The target is a DUF2726 domain-containing protein from Morganellaceae.

Target sequence: MSYLKQQFLTEEESKLLVILQENVKGNYHVFCKVRLSEFLYSSQKMGSSEFFNEFEIVNTITLPFAIYDTLENHLVAVVSFKKTIEKANLLENQDIKVIHLTMLKDALTNSELSNVYSDSF

Starting nanobody, numbered sequentially rather than by an antibody scheme: QVQLVESGGGMVQPGGSLRLSCAASGFSISNSLRHWVRRAPGKGPEWVSTILIHHDTTYYADSVKGRFTISRDNAKNTLYLQMNSLKPEDTALYYCAKKGEDPDRPHKKSIYWGQGTQVTVSS

Structure prediction before any mutation:
């Protein structure tokens, strides 16, 4: 079997990661491209068709940037860039903030990020 | 100890130019992000510009875009702001800034900036 390397982050994603990592609160850490199924699971009876269908939904959604509190051990926010996150209401229903950016500059000035960022200038 | 010292401010007429410098000590400016921020009289701080050092990528507030240029000299451990076509509304105290870990409180970040350098644009 033979495998080739591939690029994990685009250049713009790498820049956004750097901006987020510098600015988030000290106990927050940024994870890239984590599946929604790492954070949510179906409330349906395990083994039912409803359970598997709901699992497939969350297991096909990738969170571009997940901001995680490693001290309190929970997901705080999710950040997307250019492309919105499918079914973002699933996160918002759990009081997880969903922040969408269209320009990298907005990561420096966006007021929605102020709640996850350390002190502003 | 981390220290930032701004210089190069002064009085200029509208349309003039100034080059601000920020000499850094106790850390290397070649890391990550560096910022210019200004504070006009009676106003809160306003973000001006940011440079992502490793990506050599720059960002500007809309009010200064096309007139100001952020740059650095890693060998001199110095950040610069070239300001052209200055306007009266650019009158402010200018600071360079960075975020970093608070040495006294692990898992807490602090903002480091200097005393600032005054820029006054008036006829």
């Amino acid at each position: 079997m033979s495998y080739l390397k591939q690029q994990f982050l685009t250049e713009e994603e790498s820049k956004l990661l750097v901006i987020l990592q510098e600015n988030v609160k000290g106990n927050y850490h940024v994870f890239c491209k984590v599946r929604l199924s790492e954070f949510l699971y179906s409330s349906q009876k395990m083994g039912s068709s409803e359970f598997f269908n709901e699992f497939e939904i969350v297991n096909t959604i990738t969170l571009p940037f997940a901001i995680y509190d490693t001290l309190e051990n929970h997901l705080v926010a999710v950040v997307s860039f250019k492309k919105t996150i499918e079914k973002a209401n699933l996160l918002e229903n759990q009081d997880i903030k969903v922040i969408h950016l269209t320009m990298l500059k907005d990561a420096l000035t966006n007021s929605e990020l102020s709640n996850v960022y350390s002190d502003s200038f | 100890q981390v220290q930032l010292v701004e210089s190069g401010g002064g009085m200029v007429q509208p349309g003039g130019s100034l080059r601000l410098s920020c000499a850094a000590s106790g850390f290397s400016i070649s890391n990550s992000l560096r910022h210019w921020v200004r504070r006009a009289p009676g106003k809160g701080p306003e973000w001006v510009s940011t440079i992502l050092i490793h990506h050599d990528t720059t960002y500007y507030a809309d009010s200064v875009k096309g007139r100001f240029t952020i740059s650095r000299d890693n060998a001199k451990n110095t950040l610069y702001l070239q300001m052209n076509s200055l306007k009266p509304e650019d009158t402010a105290l200018y600071y360079c800034a960075k975020k970093g870990e608070d040495p006294d409180r692990p898992h807490k970040k602090s903002i480091y900036w200097g005393q600032g350098t005054q820029v006054t644009v008036s006829s």

Every structure and binding outcome described here is a computational prediction, not a measurement.

Problem: In the binder's CDR2, L52 rests against target K15 and I19, and T57 hydrogen-bonds to K15. In CDR3, H107 grazes target G26 and N27. What do L52→D, T57→D and H107→G do together?

Solution: The design comes out far behind the start in the prediction, with no reliable binding pose. Putting a charge against hydrophobic I19 may be costly, but the blame cannot be pinned on any one mutation.

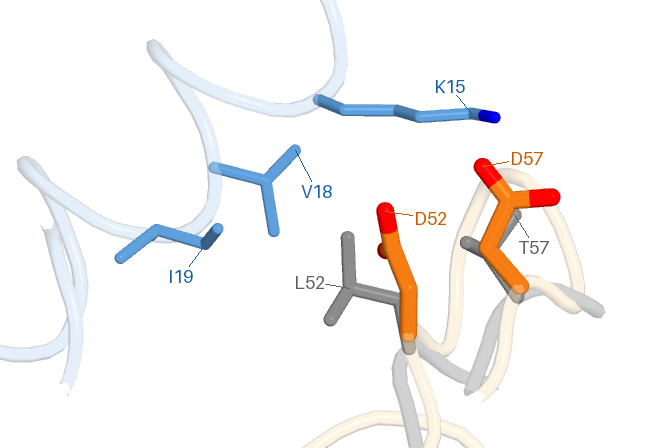
L52→D and T57→D on the earlier pose, with old side chains gray, new ones orange, and target K15, V18 and I19 blue. Only one of the repeated predictions is pictured each time, with dashes for its possible hydrogen bonds; the description keeps to bonds found in a majority of the models.

Problem: T50 in the binder's CDR2 sits against target L108. How does T50→Q fare?

Solution: It ranks far worse, and the nanobody cannot be placed with confidence. The longer, more polar glutamine probably fits poorly where a compact threonine meets the leucine.

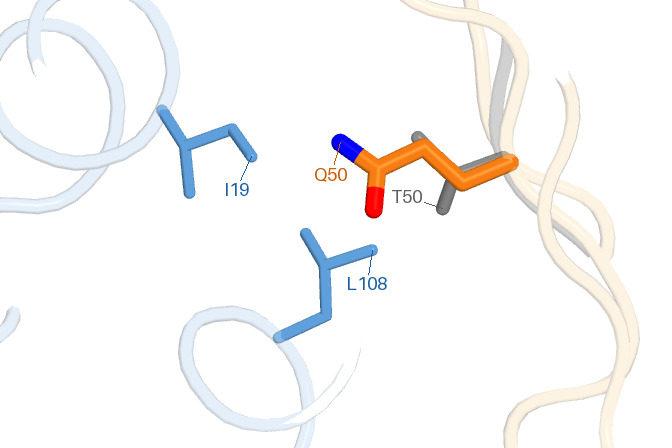
T50→Q overlaid on the earlier pose, near target I19 and L108.

Problem: The binder's S32, in CDR1, hydrogen-bonds to target E22. What happens with S32→N?

Solution: The predicted ranking is about the same, so the start stays in place. Asparagine only brushes E22, which suggests that the serine's hydrogen bond contributes little.

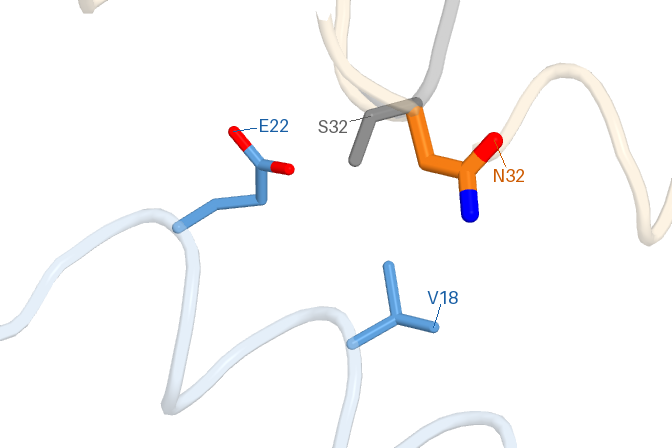
S32→N beside target V18 and E22.

Problem: CDR3 residue H107 makes only glancing contact with target G26 and N27. What does H107→V do?

Solution: The modelled interaction gets weaker, and the pose becomes uncertain. Such faint contacts do not explain the drop, though a beta-branched valine might disturb the loop's shape.

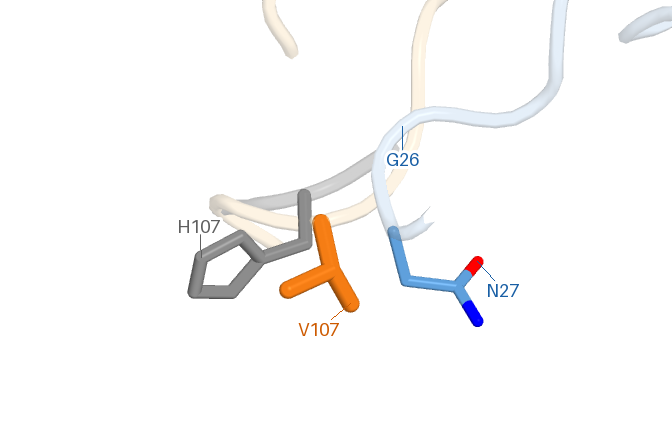
H107→V near target G26 and N27.

Problem: K109 in CDR3 hydrogen-bonds to the target backbone at Q21, E22 and V24 and lies against G26. What follows from K109→G?

Solution: The modelled interface deteriorates sharply, leaving no trustworthy pose. Lysine's positive tip likely suits the carbonyls exposed where the target helix ends. Glycine has no side chain to reach them and may also loosen the loop.

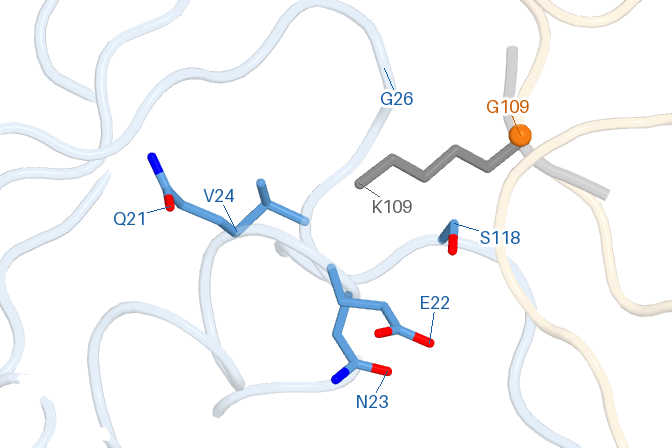
K109→G on the earlier pose, with target Q21, E22, V24 and G26.

Problem: The binder's I111, in CDR3, lies along the target's last residues, D119, S120 and F121. Does I111→L make a difference?

Solution: The prediction is essentially level, and isoleucine stays. Of those contacts, leucine keeps only F121, so covering that aromatic ring may be what matters most here.

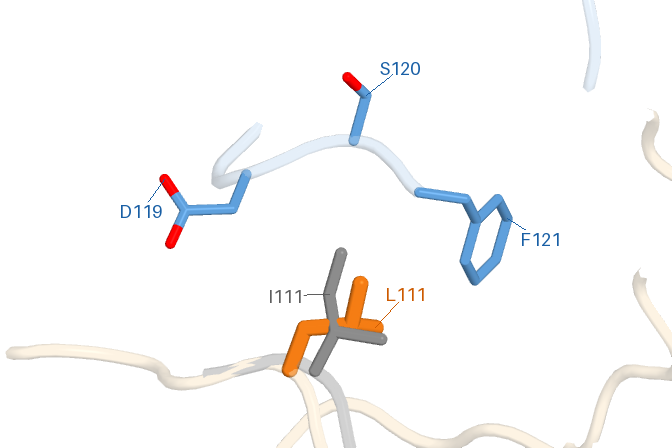
I111→L alongside target D119, S120 and F121.

Problem: H55 in CDR2 touches target K15. What is the effect of H55→F?

Solution: This mutation is predicted to boost binding, making it the best design so far. Phenylalanine spreads across target E11, S14, K15 and V18, although binder W47 loses touch with target L108 and binder I111 with target S120. The nonpolar ring probably suits V18 and the hydrocarbon stem of K15 better than histidine does. F55 is carried forward.

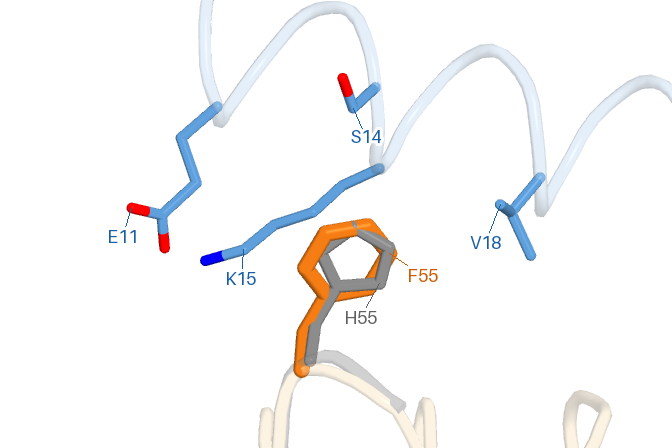
H55→F with target E11, S14, K15 and V18.

Problem: In the F55 design, binder T57 hydrogen-bonds to target K15, CDR3's R105 has no consistent partner, and H107 leans on target N27. How do T57→D, R105→Y and H107→G perform together?

Solution: They rank about even with the best design so far and are not kept. D57 forms a salt bridge with K15, Y105 finds no lasting contact, and G107 skims G26 and N27. Since T57→D and H107→G are tolerated here, L52→D becomes the likeliest cause of the first design's drop, though the backgrounds differ.

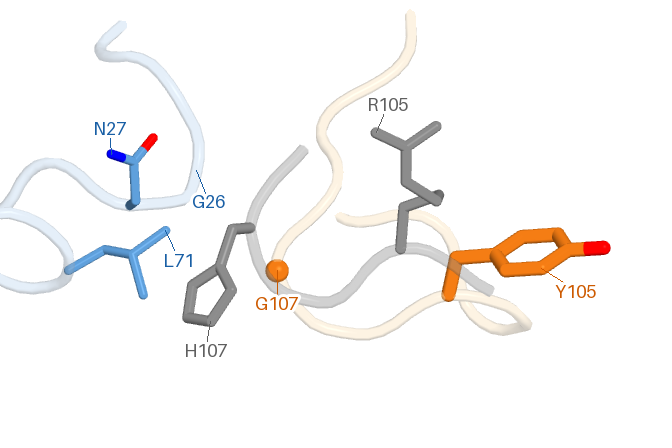
H107→G and R105→Y, with target G26, N27 and L71.

Problem: CDR1's L33 nestles against V18, I19 and E22 on the target helix. Where does L33→F land?

Solution: It comes out behind in the prediction. Phenylalanine touches the same residues, but binder S32 and K99 lose their hydrogen bonds to target E22 and S118, respectively, and binder A97 parts from target F121. The larger ring may be nudging the surfaces out of register.

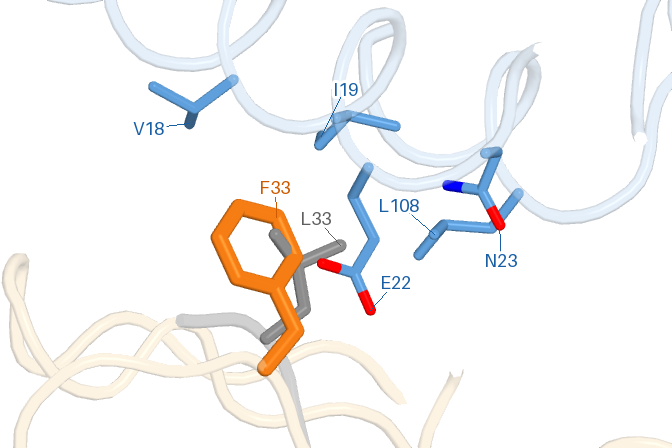
L33→F among target V18, I19, E22, N23 and L108.

Problem: K99 in CDR3 hydrogen-bonds to target N23, S118 and the backbone of D119, and it also touches F121. What does K99→N bring?

Solution: The modelled interaction gets much weaker, and no dependable pose emerges. Asparagine can make hydrogen bonds, but it is uncharged and probably too short to link the target's helix and tail as lysine does.

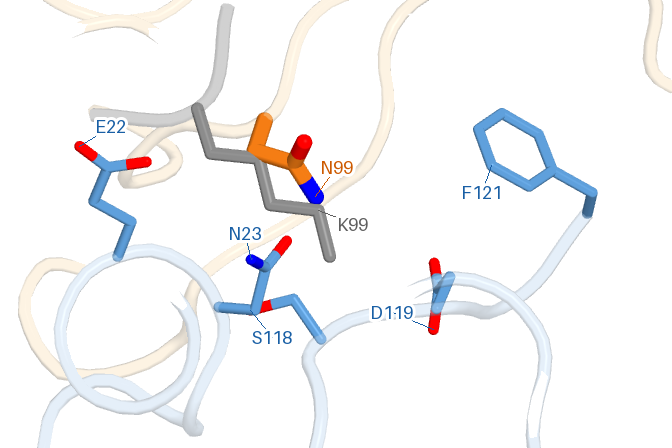
K99→N with target N23, S118, D119 and F121.

Problem: The binder's F55 covers target E11, S14, K15 and V18. How does F55→E compare?

Solution: It is predicted to diminish binding greatly, with the binder's placement left in doubt. Glutamate could in principle pair with K15, but it gives up the ring and brings negative charge near E11. The order of phenylalanine, then histidine, then glutamate suggests that this patch rewards nonpolar surface.

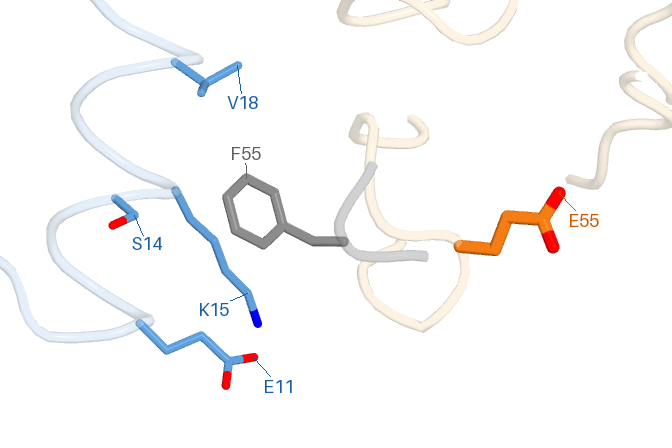
F55→E laid onto the earlier pose, by target E11, S14, K15 and V18.

Problem: E101 in CDR3 has no stable contact with the target. What comes of E101→W?

Solution: Predicted binding is about unchanged, and the mutation is not adopted. Tryptophan reaches target G26, while binder S32 loses its hydrogen bond to target E22. An added contact does not necessarily make a better design.

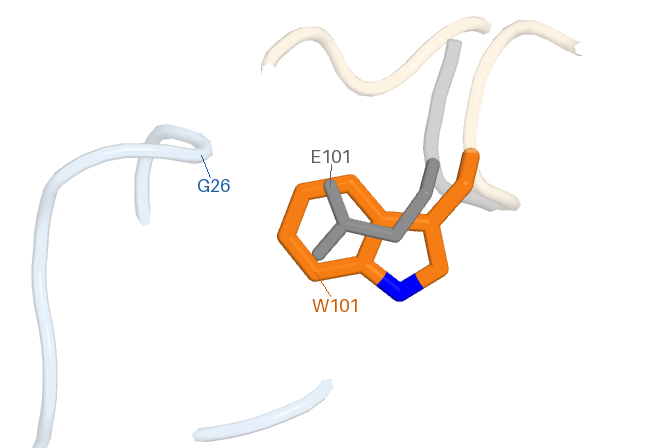
E101→W next to target G26.

Problem: Binder residues H54, in CDR2, and E101 lack steady partners, while T57 hydrogen-bonds to target K15. What about combining H54→S, T57→D and E101→W?

Solution: The modelled interface improves, and all three mutations enter the best design so far. D57 makes a salt bridge with K15, W101 lies on target G26, and S54 has no regular contact. Binder L52 also picks up target V18, and binder I111 regains target S120. Both T57→D and E101→W have appeared in designs that merely tied, so the gain may come from H54→S or from the combination.

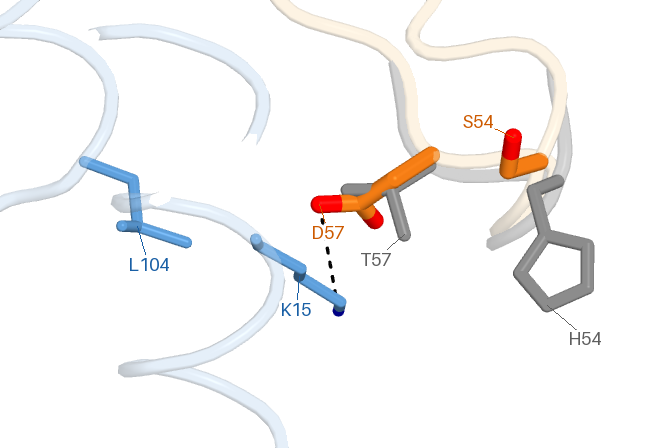
T57→D and H54→S, with target K15 and L104.

Problem: S110 in CDR3 makes no sustained contact with the target. Does S110→K matter?

Solution: The design comes out ahead in the prediction, and K110 is carried forward. Lysine finds no steady partner either, so direct contacts do not explain the gain. Longer-range attraction to the target's acidic tail around D119 is one possibility.

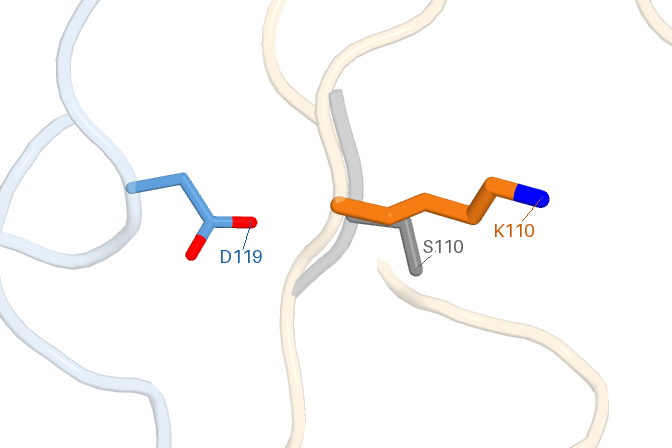
S110→K and target D119.

Problem: Binder D57 pairs with target K15, K99 hydrogen-bonds to target N23, S118 and D119, and I111 lines target D119 through F121. What results from D57→W, K99→I and I111→R?

Solution: The design ranks far worse and has no convincing pose. The mutations remove the groups behind a salt bridge and a hydrogen-bond network, and they put a charge beside F121. The K99→N result makes losing that lysine a plausible cause, but the effects are not separated here.

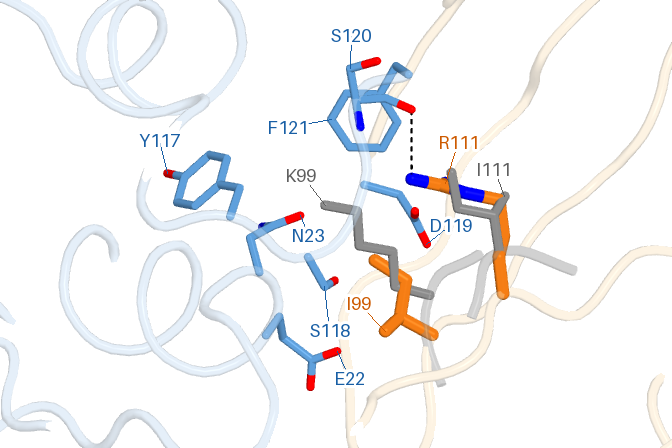
K99→I and I111→R, with target N23, S118, D119, S120 and F121.

Problem: In the best design so far, H107 rests on target L71. How does H107→N turn out?

Solution: The modelled interaction holds about steady, so histidine remains. Asparagine lightly brushes target G26, N27 and L71. With glycine also tolerated in one combination, valine's setback may reflect loop geometry more than lost contact.

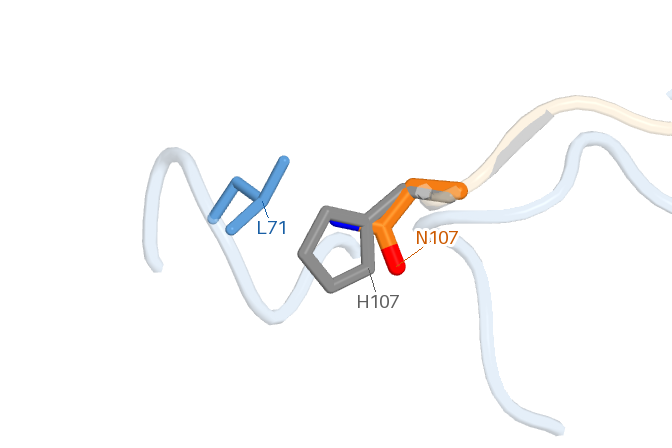
H107→N near target L71.

The best design overall carries H54→S, H55→F, T57→D, E101→W and S110→K. It ranks far better than the start, and its interface is predicted with confidence.

Final sequence: QVQLVESGGGMVQPGGSLRLSCAASGFSISNSLRHWVRRAPGKGPEWVSTILISFDDTYYADSVKGRFTISRDNAKNTLYLQMNSLKPEDTALYYCAKKGWDPDRPHKKKIYWGQGTQVTVSS

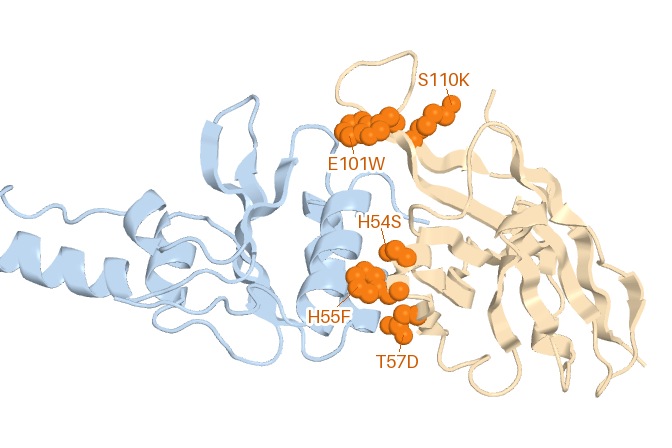
The final complex, with the target pale blue, the binder pale orange and side chains that differ from the start as orange spheres.

So what does this target want from a binder? Along its helix from E11 to N23, the predictions favor hydrophobic side chains of the right size: phenylalanine at binder position 55 and leucines at 33 and 52. They also favor lysines at 99 and 109, the first linking target N23 to the tail and the second meeting the backbone at the helix end.

In the final model, binder H35, V37, P45, A97, I111 and W113 surround target F121, while binder W47, T50, Y59 and D62 meet the helix bearing K105 and L108. Most of these positions are untested, but 50 appears to need a compact side chain, and 111 accepts either isoleucine or leucine. Elsewhere on the binder, the predictions favor S54, D57 and W101 as a set, along with lysine at 110.

They argue against shortening the lysines at 99 or 109, adding bulk at 33 or 50, placing valine at 107, and putting an acidic residue at 55 or, probably, 52.